Q: The target is a bacterial mRNA interferase: MVDYQWGVFWANLDPARGSEQAGVRPVLVVSVEEVNKVLPVLTVLSLTSLKEGRKIYPVEVFLPASETGLPRDSIAMAYQIRSIAKSRLGEKCGAIVSASLREQIRSAVKLYLDL

The starting binder is a nanobody: QVQLVETGGGLVQPGGSLRLSCTASGFTISDFYMRWVRQAPGKGLEWLSGIRGKEGKITYADSVKGRFTISRDNAKNTLYLQMNSLQPDDTAVYFCAAQEDVDYDEYYTEYPKSYWGQGTQVTVSS

Computed backbone of the complex, before any changes:
């Protein structure tokens, strides 16, 4: 059984329109697992690479490679929340196992969505 | 023909040391994000350490920092993991893995290539 929630997967976001993120990039599954098991869609946050000088805002979460197994130090972006088909997912490339990181992600999503 | 072959596993007493090797063929390891990953019985995959790019940037999981040392020999196309102060909970199958070193912010239409070895068993027991 594959657990989706809190996993980071490569995802193909094409086709896209306008300023939507496109192409293959890592996404973090945030939707609850009992729903993930039964629906053909998931809710994810897109990730970006952390670059020198990049400020991390309250609607973002720093994801250290050392804690997540990701190929790079990364940033989860709550404002890139979207529903995608499970068929867009490729291989798993990391996971959020830390309770502290999970709470930071919840807080960033709550802040962004006024919850 | 791409291949990763791990060697150096075995049985070791608690507190002991082992050195794992991973020889790559079919690609150049300095062009990839090379990683060591382990899977304990009944557990998921746990990332341990990685070395990335021509410059050789190294990262470690907190669980192994100070005890494990990743290194590579680009001339031999071989990745190493020196494991010291081994304890029973380090018992696992250890995998060498390679992933194309890609910038998430560049545009790609194909999934990054990923290669895995067959793994080598490490058992830490009295």
């Amino acid at each position: 059984m594959v657990d989706y929630q809190w996993g980071v997967f490569w995802a193909n976001l094409d086709p896209a329109r306008g300023s939507e993120q496109a192409g293959v990039r890592p996404v973090l599954v945030v939707s609850v697992e009992e729903v993930n098991k039964v629906l053909p869609v998931l809710t994810v946050l897109s990730l970006t690479s952390l670059k020198e000088g990049r400020k991390i805002y309250p609607v973002e979460v720093f994801l250290p490679a050392s804690e997540t197994g990701l190929p790079r130090d990364s940033i989860a972006m709550a404002y890139q929340i979207r529903s995608i088909a499970k068929s867009r997912l490729g291989e798993k490339c990391g996971a959020i196992v830390s309770a502290s990181l999970r709470e930071q992600i919840r807080s960033a999503v709550k802040l962004y969505l006024d919850l | 023909q791409v291949q990763l072959v791990e060697t150096g596993g075995g049985l070791v007493q608690p507190g002991g040391s082992l050195r794992l090797s991973c020889t790559a063929s079919g690609f150049t390891i300095s062009d990839f994000y090379m990683r060591w990953v382990r899977q304990a019985p009944g557990k998921g995959l746990e990332w341990l350490s990685g070395i990335r790019g021509k410059e050789g940037k190294i990262t470690y999981a907190d669980s192994v920092k100070g005890r494990f040392t990743i290194s590579r020999d680009n001339a031999k196309n071989t990745l190493y993991l020196q494991m010291n102060s081994l304890q029973p909970d380090d018992t696992a199958v250890y995998f060498c893995a390679a992933q194309e070193d890609v910038d998430y912010d560049e545009y790609y239409t194909e999934y990054p290539k990923s290669y895995w070895g067959q793994g080598t068993q490490v058992t830490v027991s009295s």

Where do they meet?

A: Mostly along the nanobody's CDR3, which covers target strand residues including Trp10, Val24 and Ser49 and reaches loop residues Lys51 and Arg72. Numbering is sequential along each chain, not by an antibody scheme. All structures and binding effects here are computed, not measured.

Q: Binder Glu110 only grazes target Val24. What does E110R do?

A: The mutant scores level with the parent sequence, meaning the best design so far, and is set aside. Arginine also just brushes Val24, so charge probably matters little here.

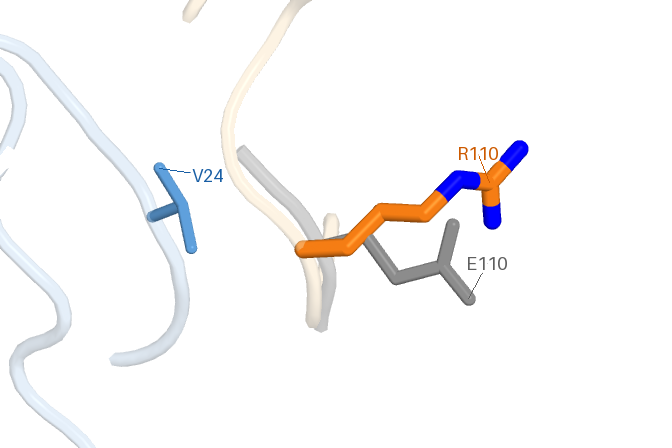
E110R beside target Val24, with the old side chain gray, the new one orange and the target blue. Throughout, dashed lines are the polar contacts of just the one model drawn; the text counts only contacts that most of the models share.

Q: Binder Tyr107 hydrogen-bonds to target Asp14 and rests against it, Ala22 and Gly23. What about Y107G?

A: It is predicted to destabilize the complex. No reliable pose emerges, but glycine presumably forfeits both the ring's packing and the hydroxyl's bond.

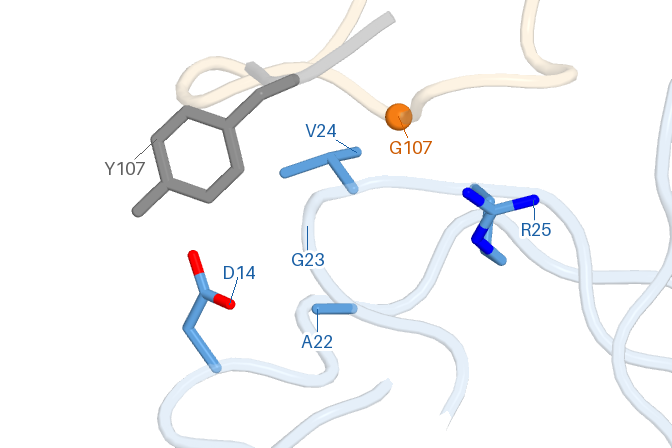
Y107G near target Asp14, Ala22 and Gly23.

Q: Binder Tyr104 contacts target Trp10, Pro26, Thr48, Ser49 and Arg72, hydrogen-bonding to Ser74 and, through its backbone, Arg25 and Ser49. How does Y104L fare?

A: It scores below the parent sequence. Its placement is uncertain; leucine may be too short to replace the ring.

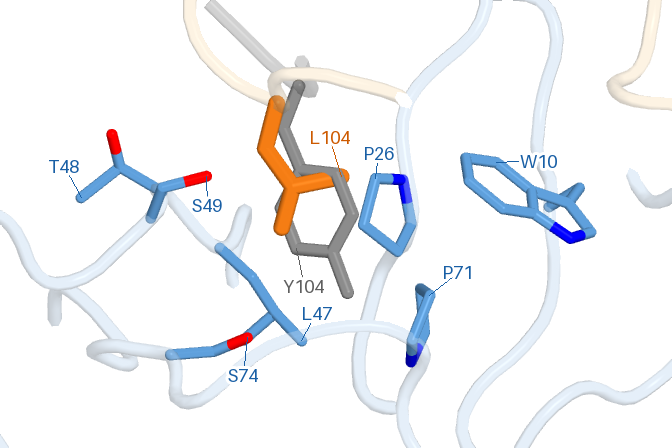
Y104L among target Trp10, Pro26 and Ser74.

Q: And Y104R, replacing the same tyrosine?

A: This too is predicted to destabilize the complex, and has no dependable pose. A positive charge plausibly sits badly near target Lys51 and Arg72.

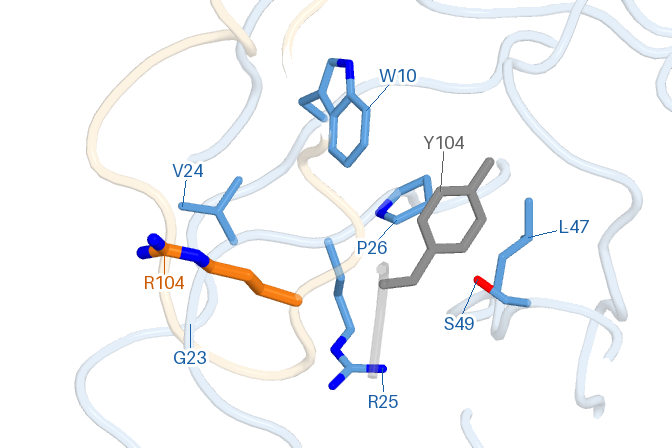
Y104R laid onto the earlier design's pose, near target Trp10, Arg25 and Pro26.

Q: Binder Tyr111 lies against target Trp10, Ala11, Asn12, Val24 and Gly90, and hydrogen-bonds to Arg88's backbone. What comes of Y111F?

A: The mutant scores above the parent sequence and replaces it. Phenylalanine loses the Arg88 bond and Asn12 contact but keeps the rest, suggesting that this largely nonpolar patch prefers a ring without a hydroxyl.

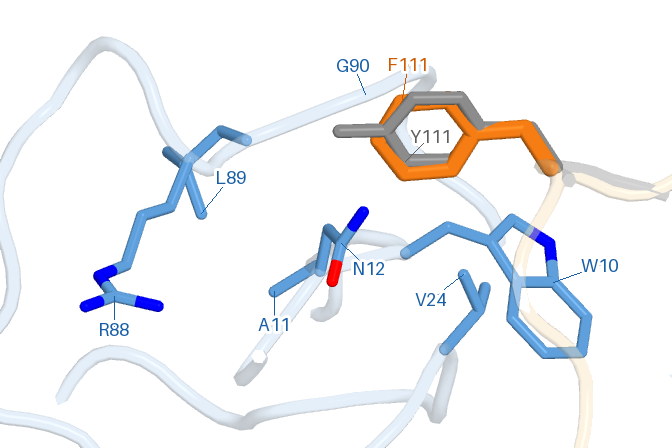
Y111F against target Trp10, Val24, Arg88 and Gly90.

Q: With Phe111 in the binder, what if Y107G removes the ring touching target Asp14, Ala22 and Gly23?

A: That scores far below the parent sequence. Glycine merely skims target Ala22, Val24 and Arg25. Binder Tyr104 and Asp105 gain contacts with target Ser74 and Lys51 respectively, apparently too little to offset the missing tyrosine.

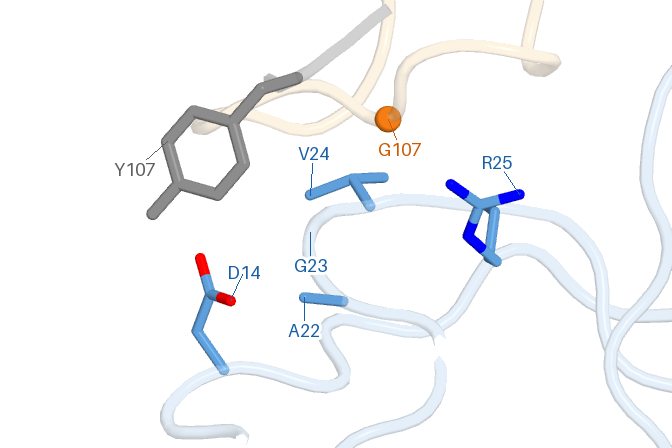
Y107G beside target Asp14, Ala22, Val24 and Arg25.

Q: Binder Phe111 covers target Trp10, Ala11, Val24 and Gly90. What happens with F111P?

A: It is predicted to destabilize the complex greatly. There is no trustworthy pose, but proline removes the aromatic surface and may bend the loop.

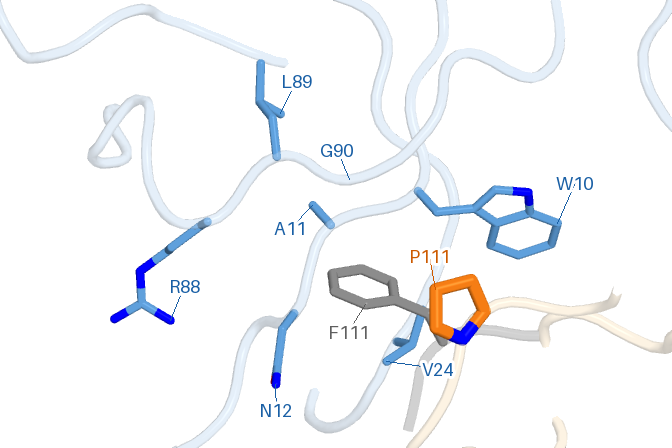
F111P near target Trp10, Ala11, Val24 and Gly90.

Q: Binder Tyr104 still sits among target Trp10, Pro26, Thr48, Ser49 and Arg72. What about Y104W?

A: This edit is predicted to stabilize the complex and is carried forward. Tryptophan retains Trp10, Pro26 and Ser49 and reaches target Leu70, Pro71 and Ser74, while binder Arg52 gains contact with Pro71. The larger ring probably fills the site better, outweighing lost contacts and backbone hydrogen bonds.

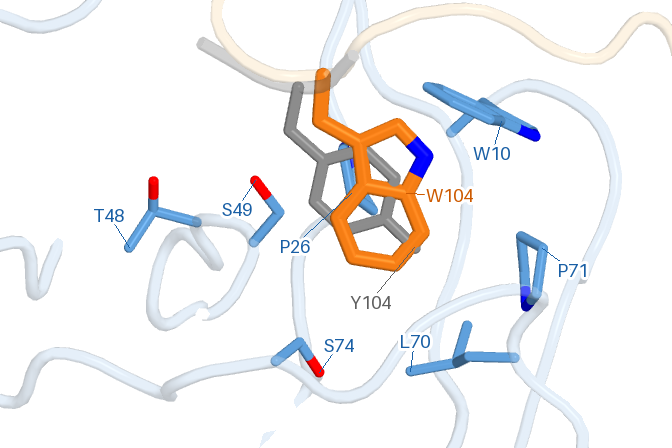
Y104W among target Trp10, Pro26, Leu70 and Pro71.

Q: Binder Thr109 lightly brushes target Asn12, Asp14 and Val24. How does T109Y compare?

A: It scores below the parent sequence. Tyrosine makes only glancing contact with Asn12 and Val24, and the contacts don't explain the drop.

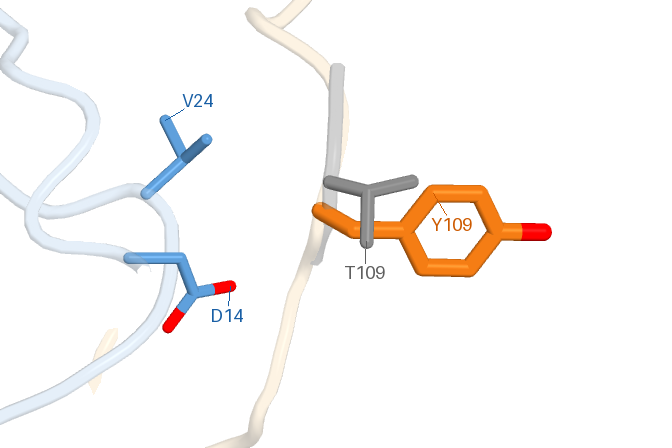
T109Y near target Asp14 and Val24.

Q: Binder Asp105 forms a salt bridge with target Lys51 and hydrogen-bonds to Thr48 and Ser49. What does D105S do?

A: It scores above the parent sequence and is kept. Serine hydrogen-bonds to Lys51 and, through both side chain and backbone, Ser49. Binder Trp104 gains hydrogen bonds to target Arg25 and Ser74, and binder Asp103 meets target Arg72. A small neutral residue may let the loop settle closer.

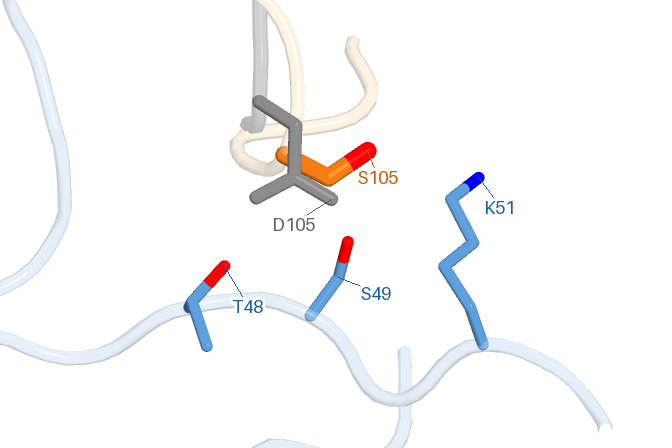
D105S beside target Thr48, Ser49 and Lys51.

Q: And S105Q, replacing that serine bonded to target Ser49 and Lys51?

A: Predicted stability is essentially unchanged, so serine stays. Glutamine leans on both residues and bonds to Ser49's backbone, while binder Trp104 loses its bond to target Ser74. Gains and losses seem to cancel.

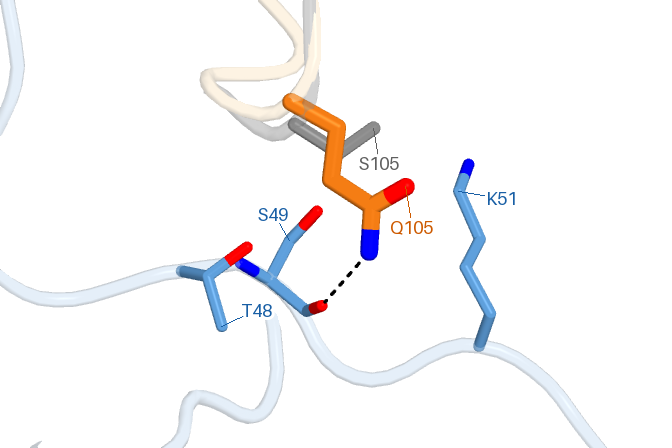
S105Q beside target Thr48, Ser49 and Lys51.

Q: Binder Trp104 now touches target Trp10, Arg25, Pro26, Thr48, Ser49 and Leu70 through Arg72, and bonds to Ser74. What about W104N?

A: The mutant scores below the parent sequence. Asparagine's backbone bonds to Arg25 and Ser49, but its packing shrinks to Pro26 and Thr48, and binder Ser105 loses its bonds to target Ser49. A small polar side chain likely leaves the site underfilled.

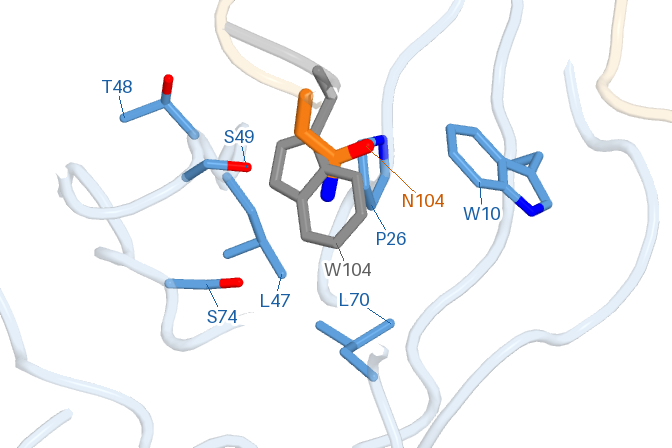
W104N among target Trp10, Pro26, Thr48 and Ser49.

Q: Binder Pro112 rests on target Trp10. How does P112I fare?

A: It scores far below the parent sequence, and cannot be placed with confidence. Proline's rigidity may hold the loop against Trp10 in a way that hydrophobicity alone cannot.

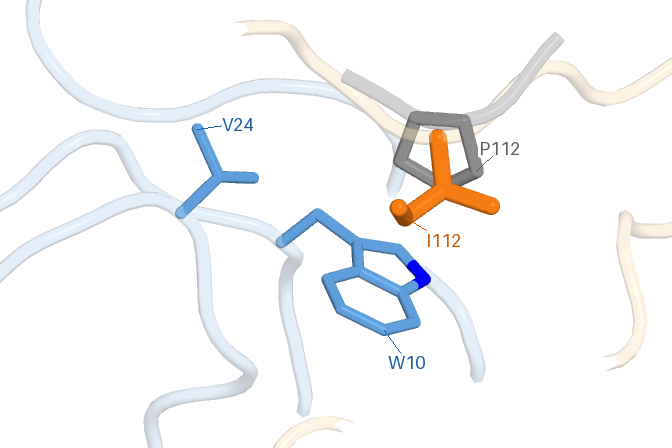
P112I near target Trp10 and Val24.

Q: What if W104V replaces the binder ring spanning target Trp10, Pro26 and the Leu70 loop?

A: It is predicted to destabilize the complex. Valine keeps Trp10, Pro26, Thr48 and Ser49 but misses that loop, and the binder's framework contacts shift toward target Cys93. Being nonpolar seems insufficient without reach.

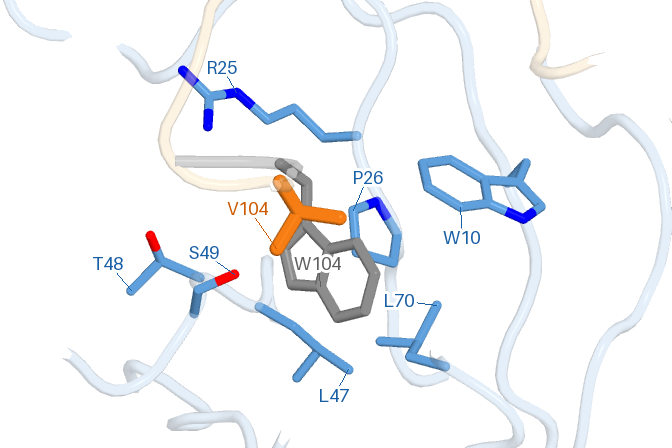
W104V among target Trp10, Pro26, Ser49 and Leu70.

Q: Binder Tyr108 pairs backbone to backbone with target Val24. What comes of Y108V?

A: It roughly ties with the parent sequence and is not adopted. Valine preserves the hydrogen bond and adds some packing against Val24. This position probably works mainly through its backbone.

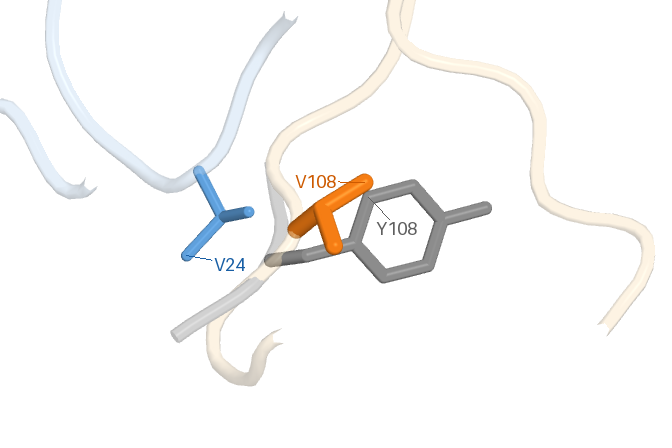
Y108V beside target Val24.

Q: And Y107L, where the binder's tyrosine meets target Asp14, Ala22 and Gly23?

A: The mutant scores below the parent sequence. Leucine touches only Ala22 and cannot hydrogen-bond to Asp14 with its side chain. As with glycine, the loss of ring and hydroxyl is the likely cause, though their separate roles remain unresolved.

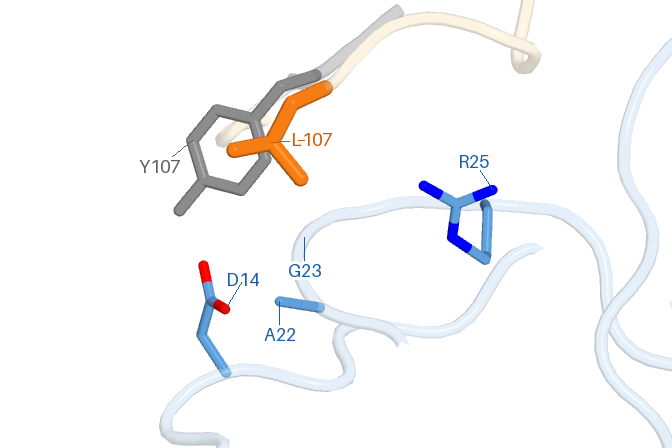
Y107L near target Asp14, Ala22 and Gly23.

Q: In CDR2, binder Arg52 contacts target Pro71 and the like-charged Arg72, and bonds to Pro71's backbone. What does R52K do?

A: Lysine is predicted to destabilize the complex. It keeps the Pro71 interactions and remains near Arg72's charge, but no longer packs against it. Binder Tyr33 and Trp104 lose hydrogen bonds while binder Arg35 gains some. Arginine's flat end may provide packing that offsets the repulsion.

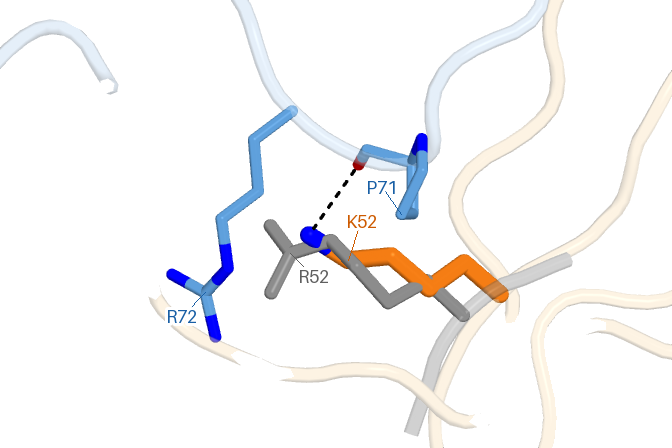
R52K beside target Pro71 and Arg72.

Q: Binder Asp101 makes a salt bridge with target Arg72. How does D101T compare?

A: It scores far below the parent sequence. Threonine hardly reaches Arg72, and other contacts lapse, including binder Gln99's hydrogen bond to target Trp10. The charge pair probably anchors this end of CDR3.

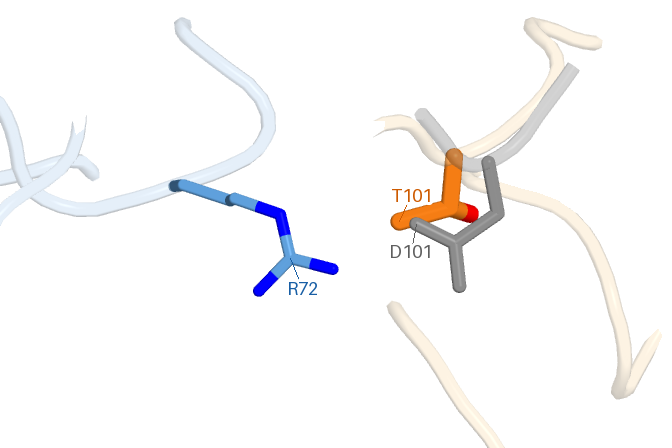
D101T beside target Arg72.

Q: Which design comes out best overall?

A: Y104W+D105S+Y111F, which scores far above the start, with moderate confidence in its predicted interface: QVQLVETGGGLVQPGGSLRLSCTASGFTISDFYMRWVRQAPGKGLEWLSGIRGKEGKITYADSVKGRFTISRDNAKNTLYLQMNSLQPDDTAVYFCAAQEDVDWSEYYTEFPKSYWGQGTQVTVSS

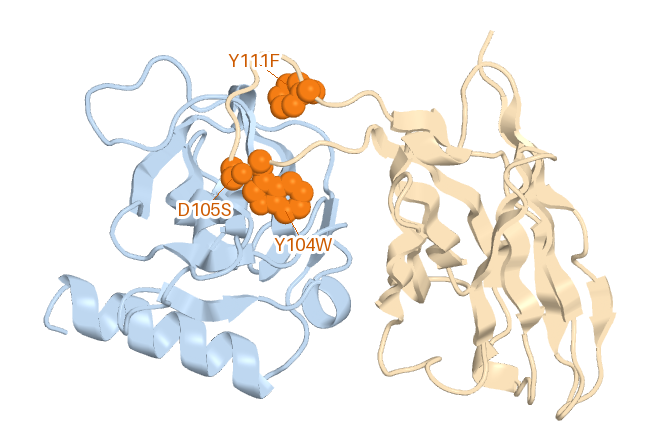
The final complex, with the target pale blue, the binder pale orange and the side chains of Y104W+D105S+Y111F as orange spheres.

Q: What does this target want from a binder?

A: The predictions favor an aromatic CDR3. At binder position 104 they prefer tryptophan, spanning target Trp10 and the Leu70 loop; at 111, phenylalanine, covering target Trp10 and Val24; and at 107, tyrosine, reaching target Asp14. Around these, they favor binder Asp101 and Arg52 beside target Arg72, a rigid proline at binder 112, and a neutral hydrogen-bonding residue, serine or glutamine, at binder 105.

Binder positions 108 and 110 tolerate the edits tried. The predictions argue against replacing the key rings with nonaromatic residues, putting tyrosine at binder 109, or removing the negative charge that faces target Arg72.